# Side-chain changes in a minibinder against a bacterial nucleotidyltransferase

The target is a bacterial nucleotidyltransferase.

Target sequence: MAEKALATLKELAFLEDPSPVERDAAIQRFEYTFEAFWKALQAYLREKEGLEGASPKGVIRLAREVGLLRDEEARLALGMVDDRSLTVHTYNEPLARAIFRRLPDYARLMEQVLGRLRR

Starting binder: SNYPNEFLIYVDDDVRVHAVLQGDSWLLAFVFDDKPYQLMVPADPSKPGYREILEKAAEKAVEELRNQ

Computed backbone of the complex, before any changes:
Amino acid sequence: MAEKALATLKELAFLEDPSPVERDAAIQRFEYTFEAFWKALQAYLREKEGLEGASPKGVIRLAREVGLLRDEEARLALGMVDDRSLTVHTYNEPLARAIFRRLPDYARLMEQVLGRLRR
Amino acid sequence: SNYPNEFLIYVDDDVRVHAVLQGDSWLLAFVFDDKPYQLMVPADPSKPGYREILEKAAEKAVEELRNQ
């Protein structure tokens, strides 16, 4: 599930000059991909570590504690949570563009971490 | 020009305020207690000290939320 959502995000996230429609679509795909991603982390921690994270930030912090994420990866992942919350304001085009510019790094991070879950 | 269109301001090591240029004003956007906030701050990026203006506005906005 998270991998399918990520694939759709990757179709748009690496565009260098997206149209407003392409940018808005990429942000929506990021919303869905991030939701699926943190739920995959939550399930992994429950099943493999016996740990329950109750929120996206809680799950990310637990993933760092058990060594699934490096410190810099956890900081980037916490930034994704903030951007996910800020997408309610992406009717503001400068903010939408700023979030879009961060999507390539987010997509790469989510891809790497999802790969670790499948070991 | 030689100024960025966006950058991050960190308040108290834990609140990341996104400063995004919008003409001669900046959108400051951040999350506090899991709720999103935004404000517009006039600061001319072609003049020195614009970052300090934005940093002070971000700090004030977060402080006001902490005192409510």

All structures and binding effects below are computed rather than measured, and would need confirming by experiment.

## The N-terminal loop and first two strands

The first step, Y3D, changes a loop tyrosine in the starting binder, which has no reliable pose from which to read contacts. Introducing it gives no shift in predicted binding. The placement remains uncertain, and the starting sequence stays as the baseline.

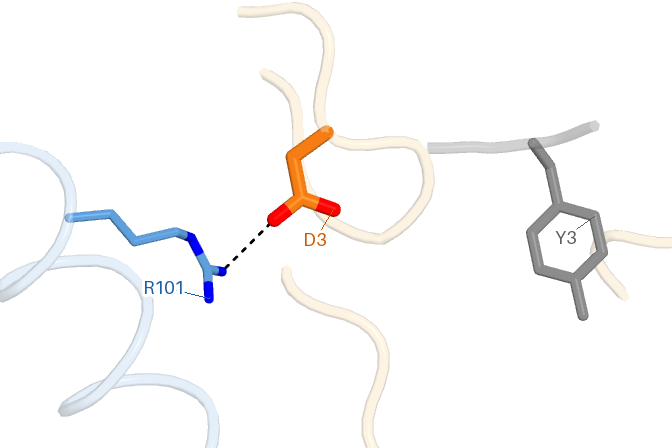
Y3D near target Arg101, with the old binder overlaid on the new pose, the old side chain gray, the new one orange and target residues blue. These views use one predicted model apiece and draw its polar contacts as dashes; only those that persist from model to model count as bonds in the text.

V20L lengthens a second-strand side chain whose contacts are likewise undefined. If it is applied, predicted binding rises sharply, and the variant becomes the baseline. The binder now has a defined pose, with Leu20 against target Pro94, Leu95 and Ala98. Leucine probably reaches this nonpolar patch where the shorter valine cannot.

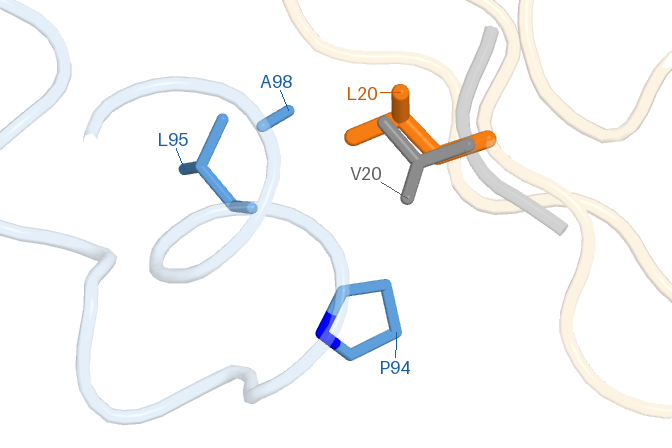
V20L beside target Pro94, Leu95 and Ala98.

The next step combines Y3D, E6S and L8D. Binder Tyr3 and Leu8 have no consistent contacts, while Glu6 forms salt bridges with target Arg101 and Arg102. The direction of predicted binding is upward, and all three changes are carried forward.

Asp3 grazes target Arg101, Ser6 hydrogen-bonds to it, and Asp8 pairs with target Arg102. Binder Arg16 trades target Asp82 for Asp83 and gains a hydrogen bond to the Gly79 backbone, though it now lies near the like-charged Arg102. Binder Leu20 and Pro36 lose touch with target Ala98 and Leu86, respectively. The new arrangement may suit the target's arginines better, but no single change can be credited.

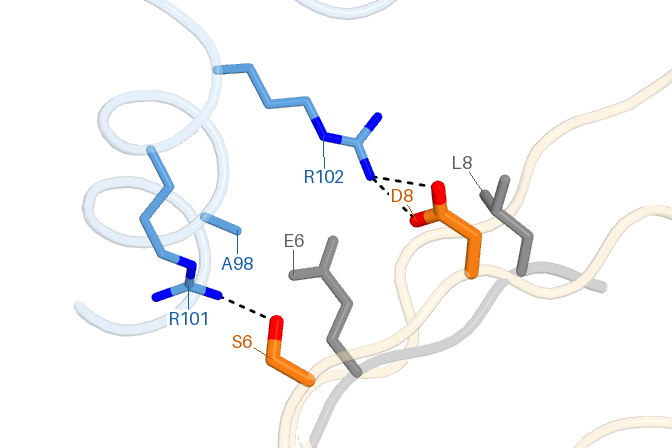
E6S and L8D near target Ala98, Arg101 and Arg102.

## The central strands and edge of the sheet

Consider next S6R, R16Y and H18N. Ser6 and Arg16 hold the contacts just described, and binder His18 hydrogen-bonds to target Asp83 and rests on Leu95. The set badly hurts predicted binding and is dropped. No reliable pose remains, plausibly because it places a positive charge near target Arg101 while removing the one paired with Asp83.

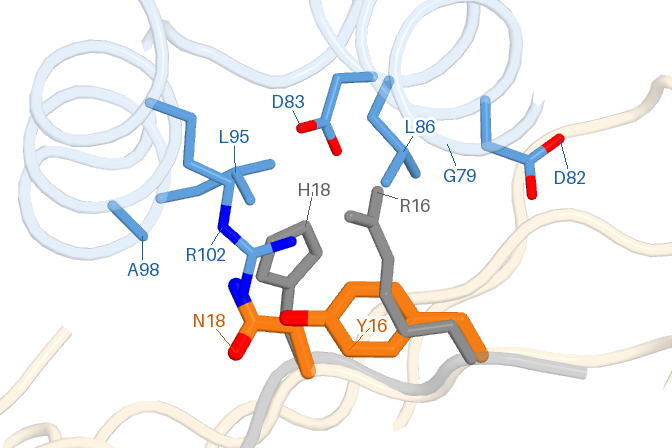
R16Y and H18N overlaid on the earlier design's pose, near target Asp83, Leu95 and Arg102.

R16L, Q22R and V31T span two strands. Binder Arg16 pairs with target Asp83, Gln22 hydrogen-bonds to target Asn92 and lies against Pro94, and Val31 covers target Asp82 and Leu86. The variant is predicted to be far looser than the baseline and is not kept.

Leu16 touches target Gly79 and Arg102 and makes a backbone hydrogen bond with Asp82, but cannot form a salt bridge. Arg22 finds no stable partner, Thr31 contacts target Asp82 and Ser85 while leaving Leu86, and binder Gln38 leaves target His89. New contacts from binder Tyr10 and Asp14 apparently fail to compensate.

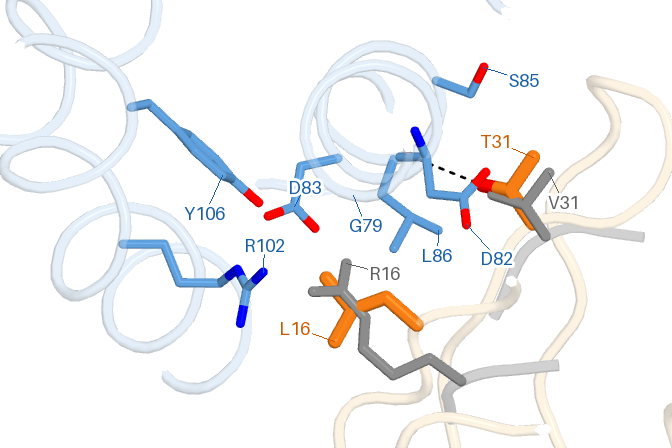
R16L and V31T near target Gly79, Asp82, Ser85 and Leu86.

R16W, P36L and Q38Y alter Arg16 along with two fourth-strand residues. Pro36 sits against target Val88 and His89, and Gln38 touches His89 and hydrogen-bonds to target Tyr91. Predicted binding after these changes is greatly reduced, so the baseline stands. The pose shifts, with Trp16 against target Leu76, Gly79 and Arg102, Leu36 against Ser85, and Tyr38 hydrogen-bonded to His89. The added bulk may displace the sheet, and the salt bridge to Asp83 is again missing.

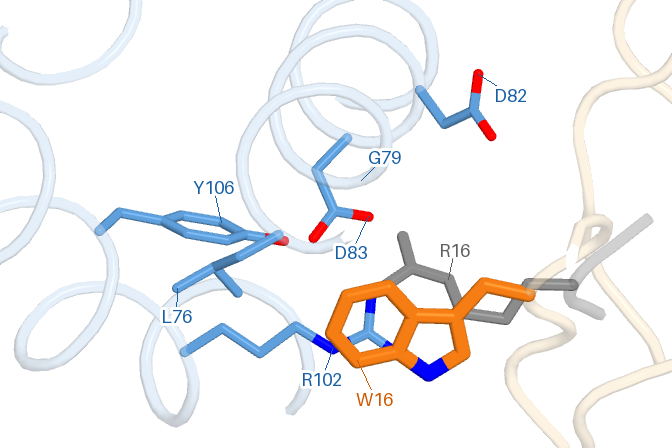
R16W near target Leu76, Gly79, Asp83 and Arg102.

I9V trims a first-strand residue with no lasting target contact. Introducing it leaves predicted binding about the same, and it is not adopted. Val9 also stays clear of the target, which probably explains the indifference.

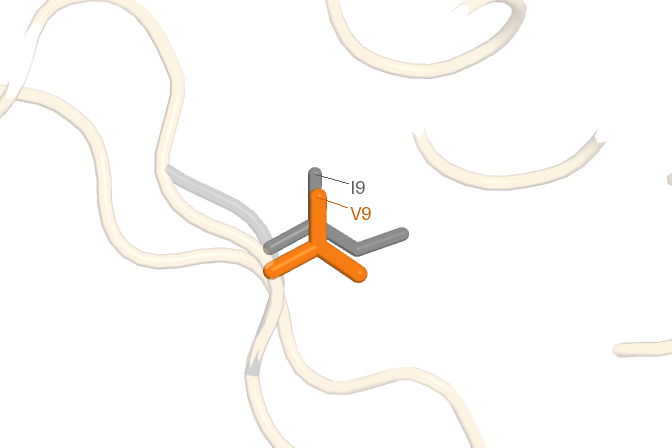
I9V, with no target residue close enough to be drawn.

H18T replaces the histidine that contacts target Asp83 and Leu95. If it is applied, predicted binding stays flat, and the baseline keeps His18. Thr18 only brushes target Ala98 and Arg102, binder Val31 gains contact with target Ser85, and Arg16 loses its hydrogen bond to target Gly79. The lost contacts appear dispensable or offset.

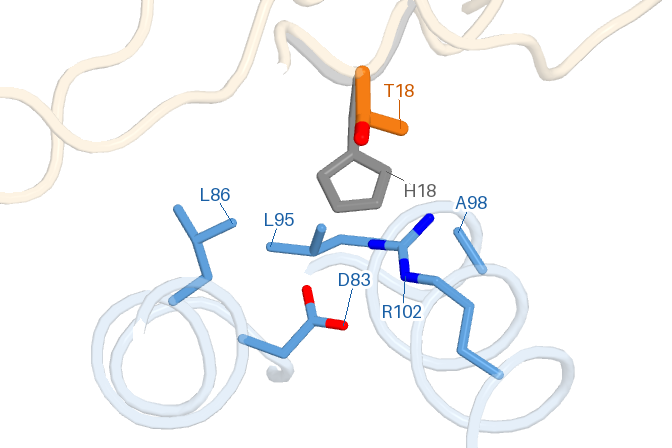
H18T near target Asp83, Leu95, Ala98 and Arg102.

L21I, Q22K and A29M come together. Binder Leu21 grazes target Pro94, Gln22 contacts Asn92 and Pro94, and Ala29 lightly meets target Leu86 and Leu95. The predicted direction is steeply downward, and the set is discarded. The binder can no longer be placed reliably. Methionine may crowd the target's leucines, or the loss of glutamine's hydrogen bond may matter.

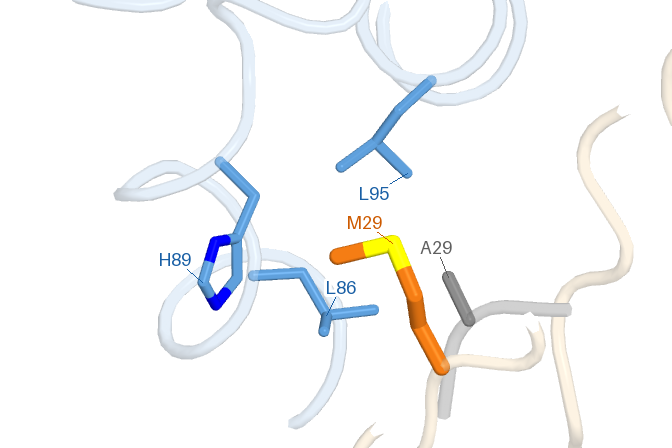
A29M near target Leu86, His89 and Leu95.

Next are A29G, F30M and D34E, all at lightly engaged positions. Ala29 skims target Leu86 and Leu95, Phe30 skims Leu86, and the loop residue Asp34 skims target Lys57 and Ser85. These changes greatly weaken predicted binding and are rejected. The pose becomes uncertain, which such faint contacts do not explain. Glycine in a strand and the loss of an aromatic ring could instead unsettle the binder's fold.

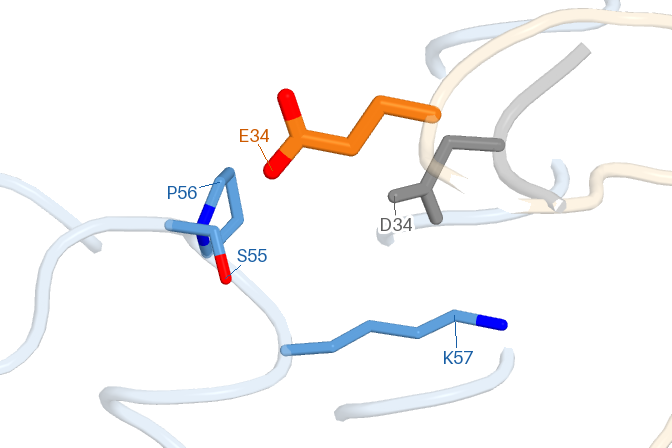
D34E near target Ser55, Pro56 and Lys57.

S6E, L20V and P36V restore two starting residues and replace the proline. In the baseline, Ser6 bonds to target Arg101, Leu20 rests on target Pro94 and Leu95, and Pro36 meets target Val88 and His89. The variant is expected to bind far more loosely and is set aside. Like the earlier designs with Val20, it lacks a dependable pose, although the other changes may contribute.

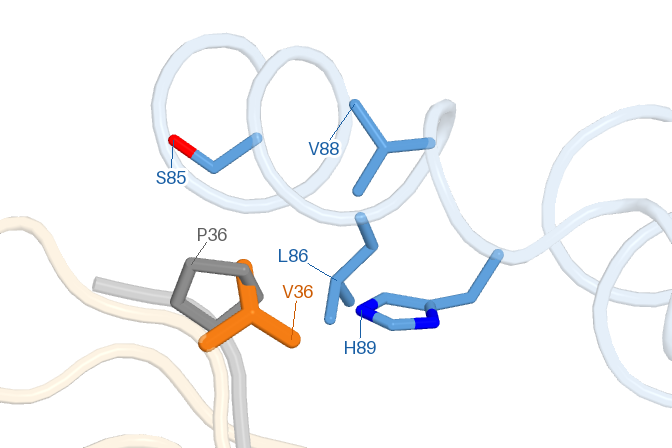
P36V near target Ser85, Leu86, Val88 and His89.

V31Y enlarges the third-strand residue lying against target Asp82 and Leu86. Predicted binding after this change is sharply reduced, and Val31 is retained. No trustworthy pose emerges, suggesting that the space against this target helix is too tight for an aromatic ring.

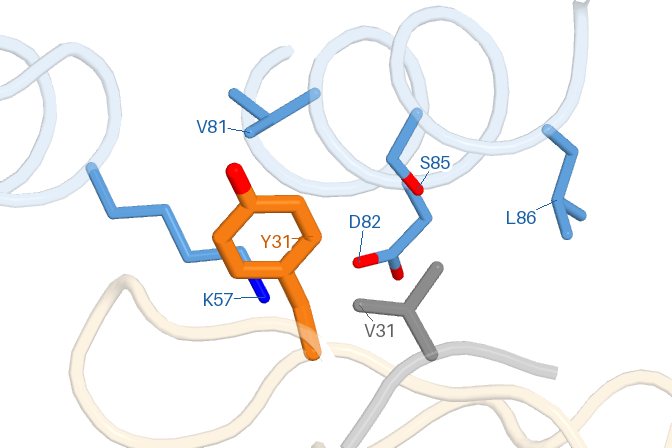
V31Y near target Asp82, Ser85 and Leu86.

P36T changes only the proline beside target Val88 and His89. Introducing it brings an improvement in predicted binding, and the variant becomes the baseline. Thr36 nestles against target Ser85, Leu86 and His89 and hydrogen-bonds to His89, as binder Gln38 now also does. Threonine probably suits this partly polar surface because it offers both a methyl and a hydroxyl group, and it also favors strand geometry.

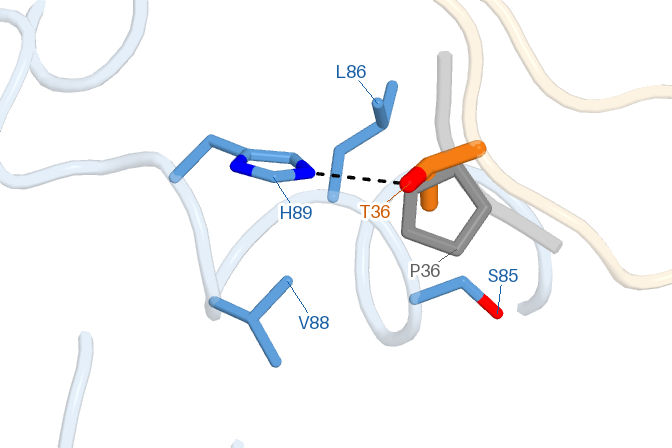
P36T near target Ser85, Leu86, Val88 and His89.

## Contacts around target Pro94 and Arg101

S1Q, R16S and Q22H alter three polar residues. Binder Ser1 hydrogen-bonds to target Arg101, and Gln22 contacts target Asn92 and Pro94. Arg16 now engages target Gly79, Asp83, Arg102 and Tyr106. If the set is applied, predicted binding falls steeply, so it is not carried forward. Gln1 only grazes Arg101, while Ser16 and His22 make no persistent contact. Losing the arginine's network is a likely cause, though it is not tested separately.

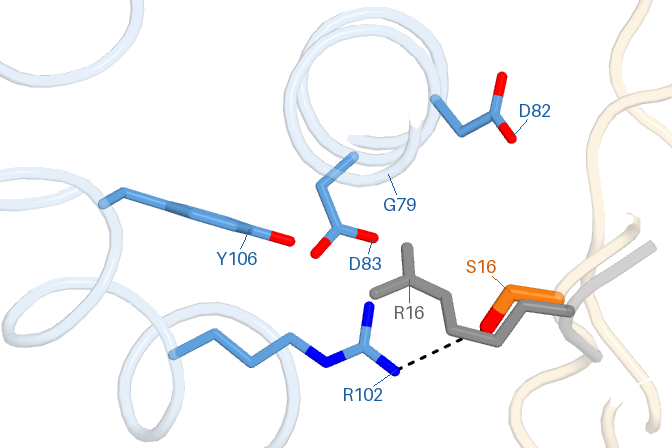
R16S near target Gly79, Asp83, Arg102 and Tyr106.

L20A shortens the side chain covering target Pro94 and Leu95. The predicted direction is strongly downward, and Leu20 stays. Ala20 reaches only Leu95, while binder Asn5 and Ser6 move against Pro94 and binder Leu27 meets target His89. Ser6 loses its bond to target Arg101, and Arg16 loses its packing against target Gly79 and its bond to Tyr106. As with valine, a short side chain seems unable to hold the sheet in position.

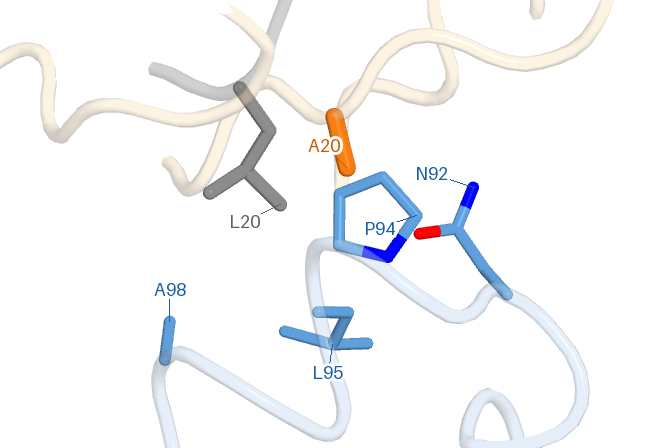
L20A near target Pro94, Leu95 and Ala98.

Consider H18F, Q22E and T36S. Binder His18 hydrogen-bonds to target Asp83, Gln22 to Asn92, and Thr36 to His89. Together the changes severely hurt predicted binding, and none is kept. The pose is no longer well defined. Phenylalanine brings a nonpolar ring beside Asp83, glutamate adds a charge and serine gives up a methyl group, but their effects cannot be separated.

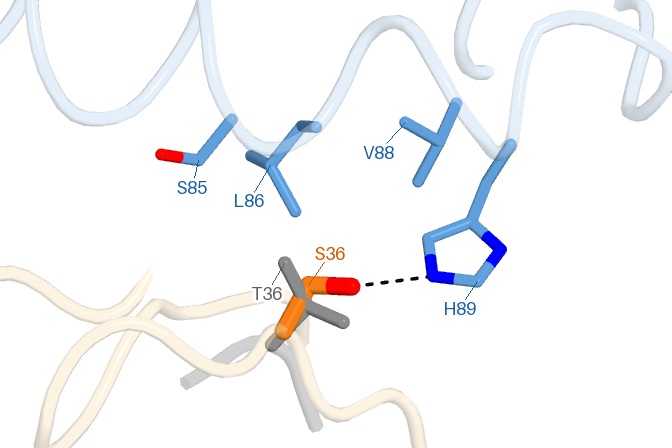
T36S near target Ser85, Leu86, Val88 and His89.

S1N replaces the terminal serine bonded to target Arg101. The variant is predicted to be essentially indistinguishable from the baseline, which is retained. Asn1 makes only glancing contact with Arg101, so this hydrogen bond probably contributes little.

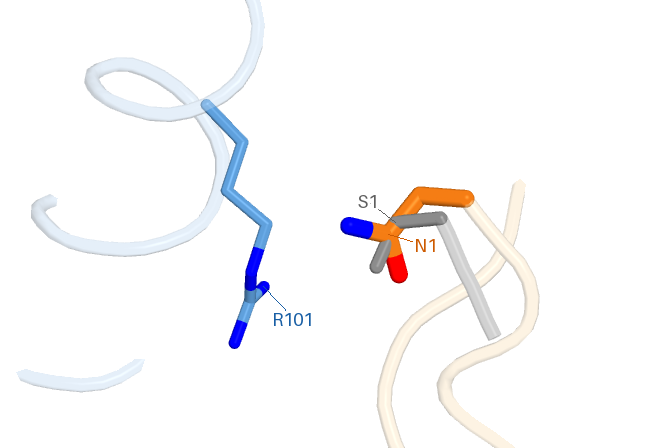
S1N near target Arg101.

## The resulting interface

The best design carries Y3D, E6S, L8D, V20L and P36T. It has a confidently modelled interface and is predicted to bind far better than the starting binder.

Final binder: SNDPNSFDIYVDDDVRVHALLQGDSWLLAFVFDDKTYQLMVPADPSKPGYREILEKAAEKAVEELRNQ

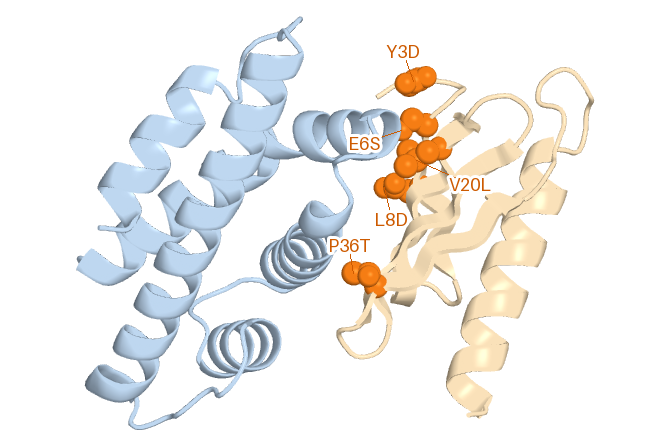
The final complex, with the target pale blue, the binder pale orange and side chains that differ from the start as orange spheres.

The predictions favor a binder sheet that fits closely against the target's helices. The clearest preferences come from single changes. Binder position 20 needs leucine's nonpolar reach toward target Pro94 and Leu95, position 31 favors compact valine over tyrosine beside Asp82 and Leu86, and position 36 prefers threonine to proline at His89.

Polar partners complete the modelled interface: binder Ser6 with target Arg101, Asp8 with Arg102, Arg16 with Asp83, Gln22 with Asn92, and Gln38 with His89. Their support is less direct, because these positions change only in combinations. Asn1, Val9 and Thr18 are each tolerated in the binder without predicted gain.

The predictions argue against shortening binder position 20 or placing a large ring at 31. More tentatively, they argue against replacing Arg16, Gln22 or Ala29, since every variant that does so fares far worse.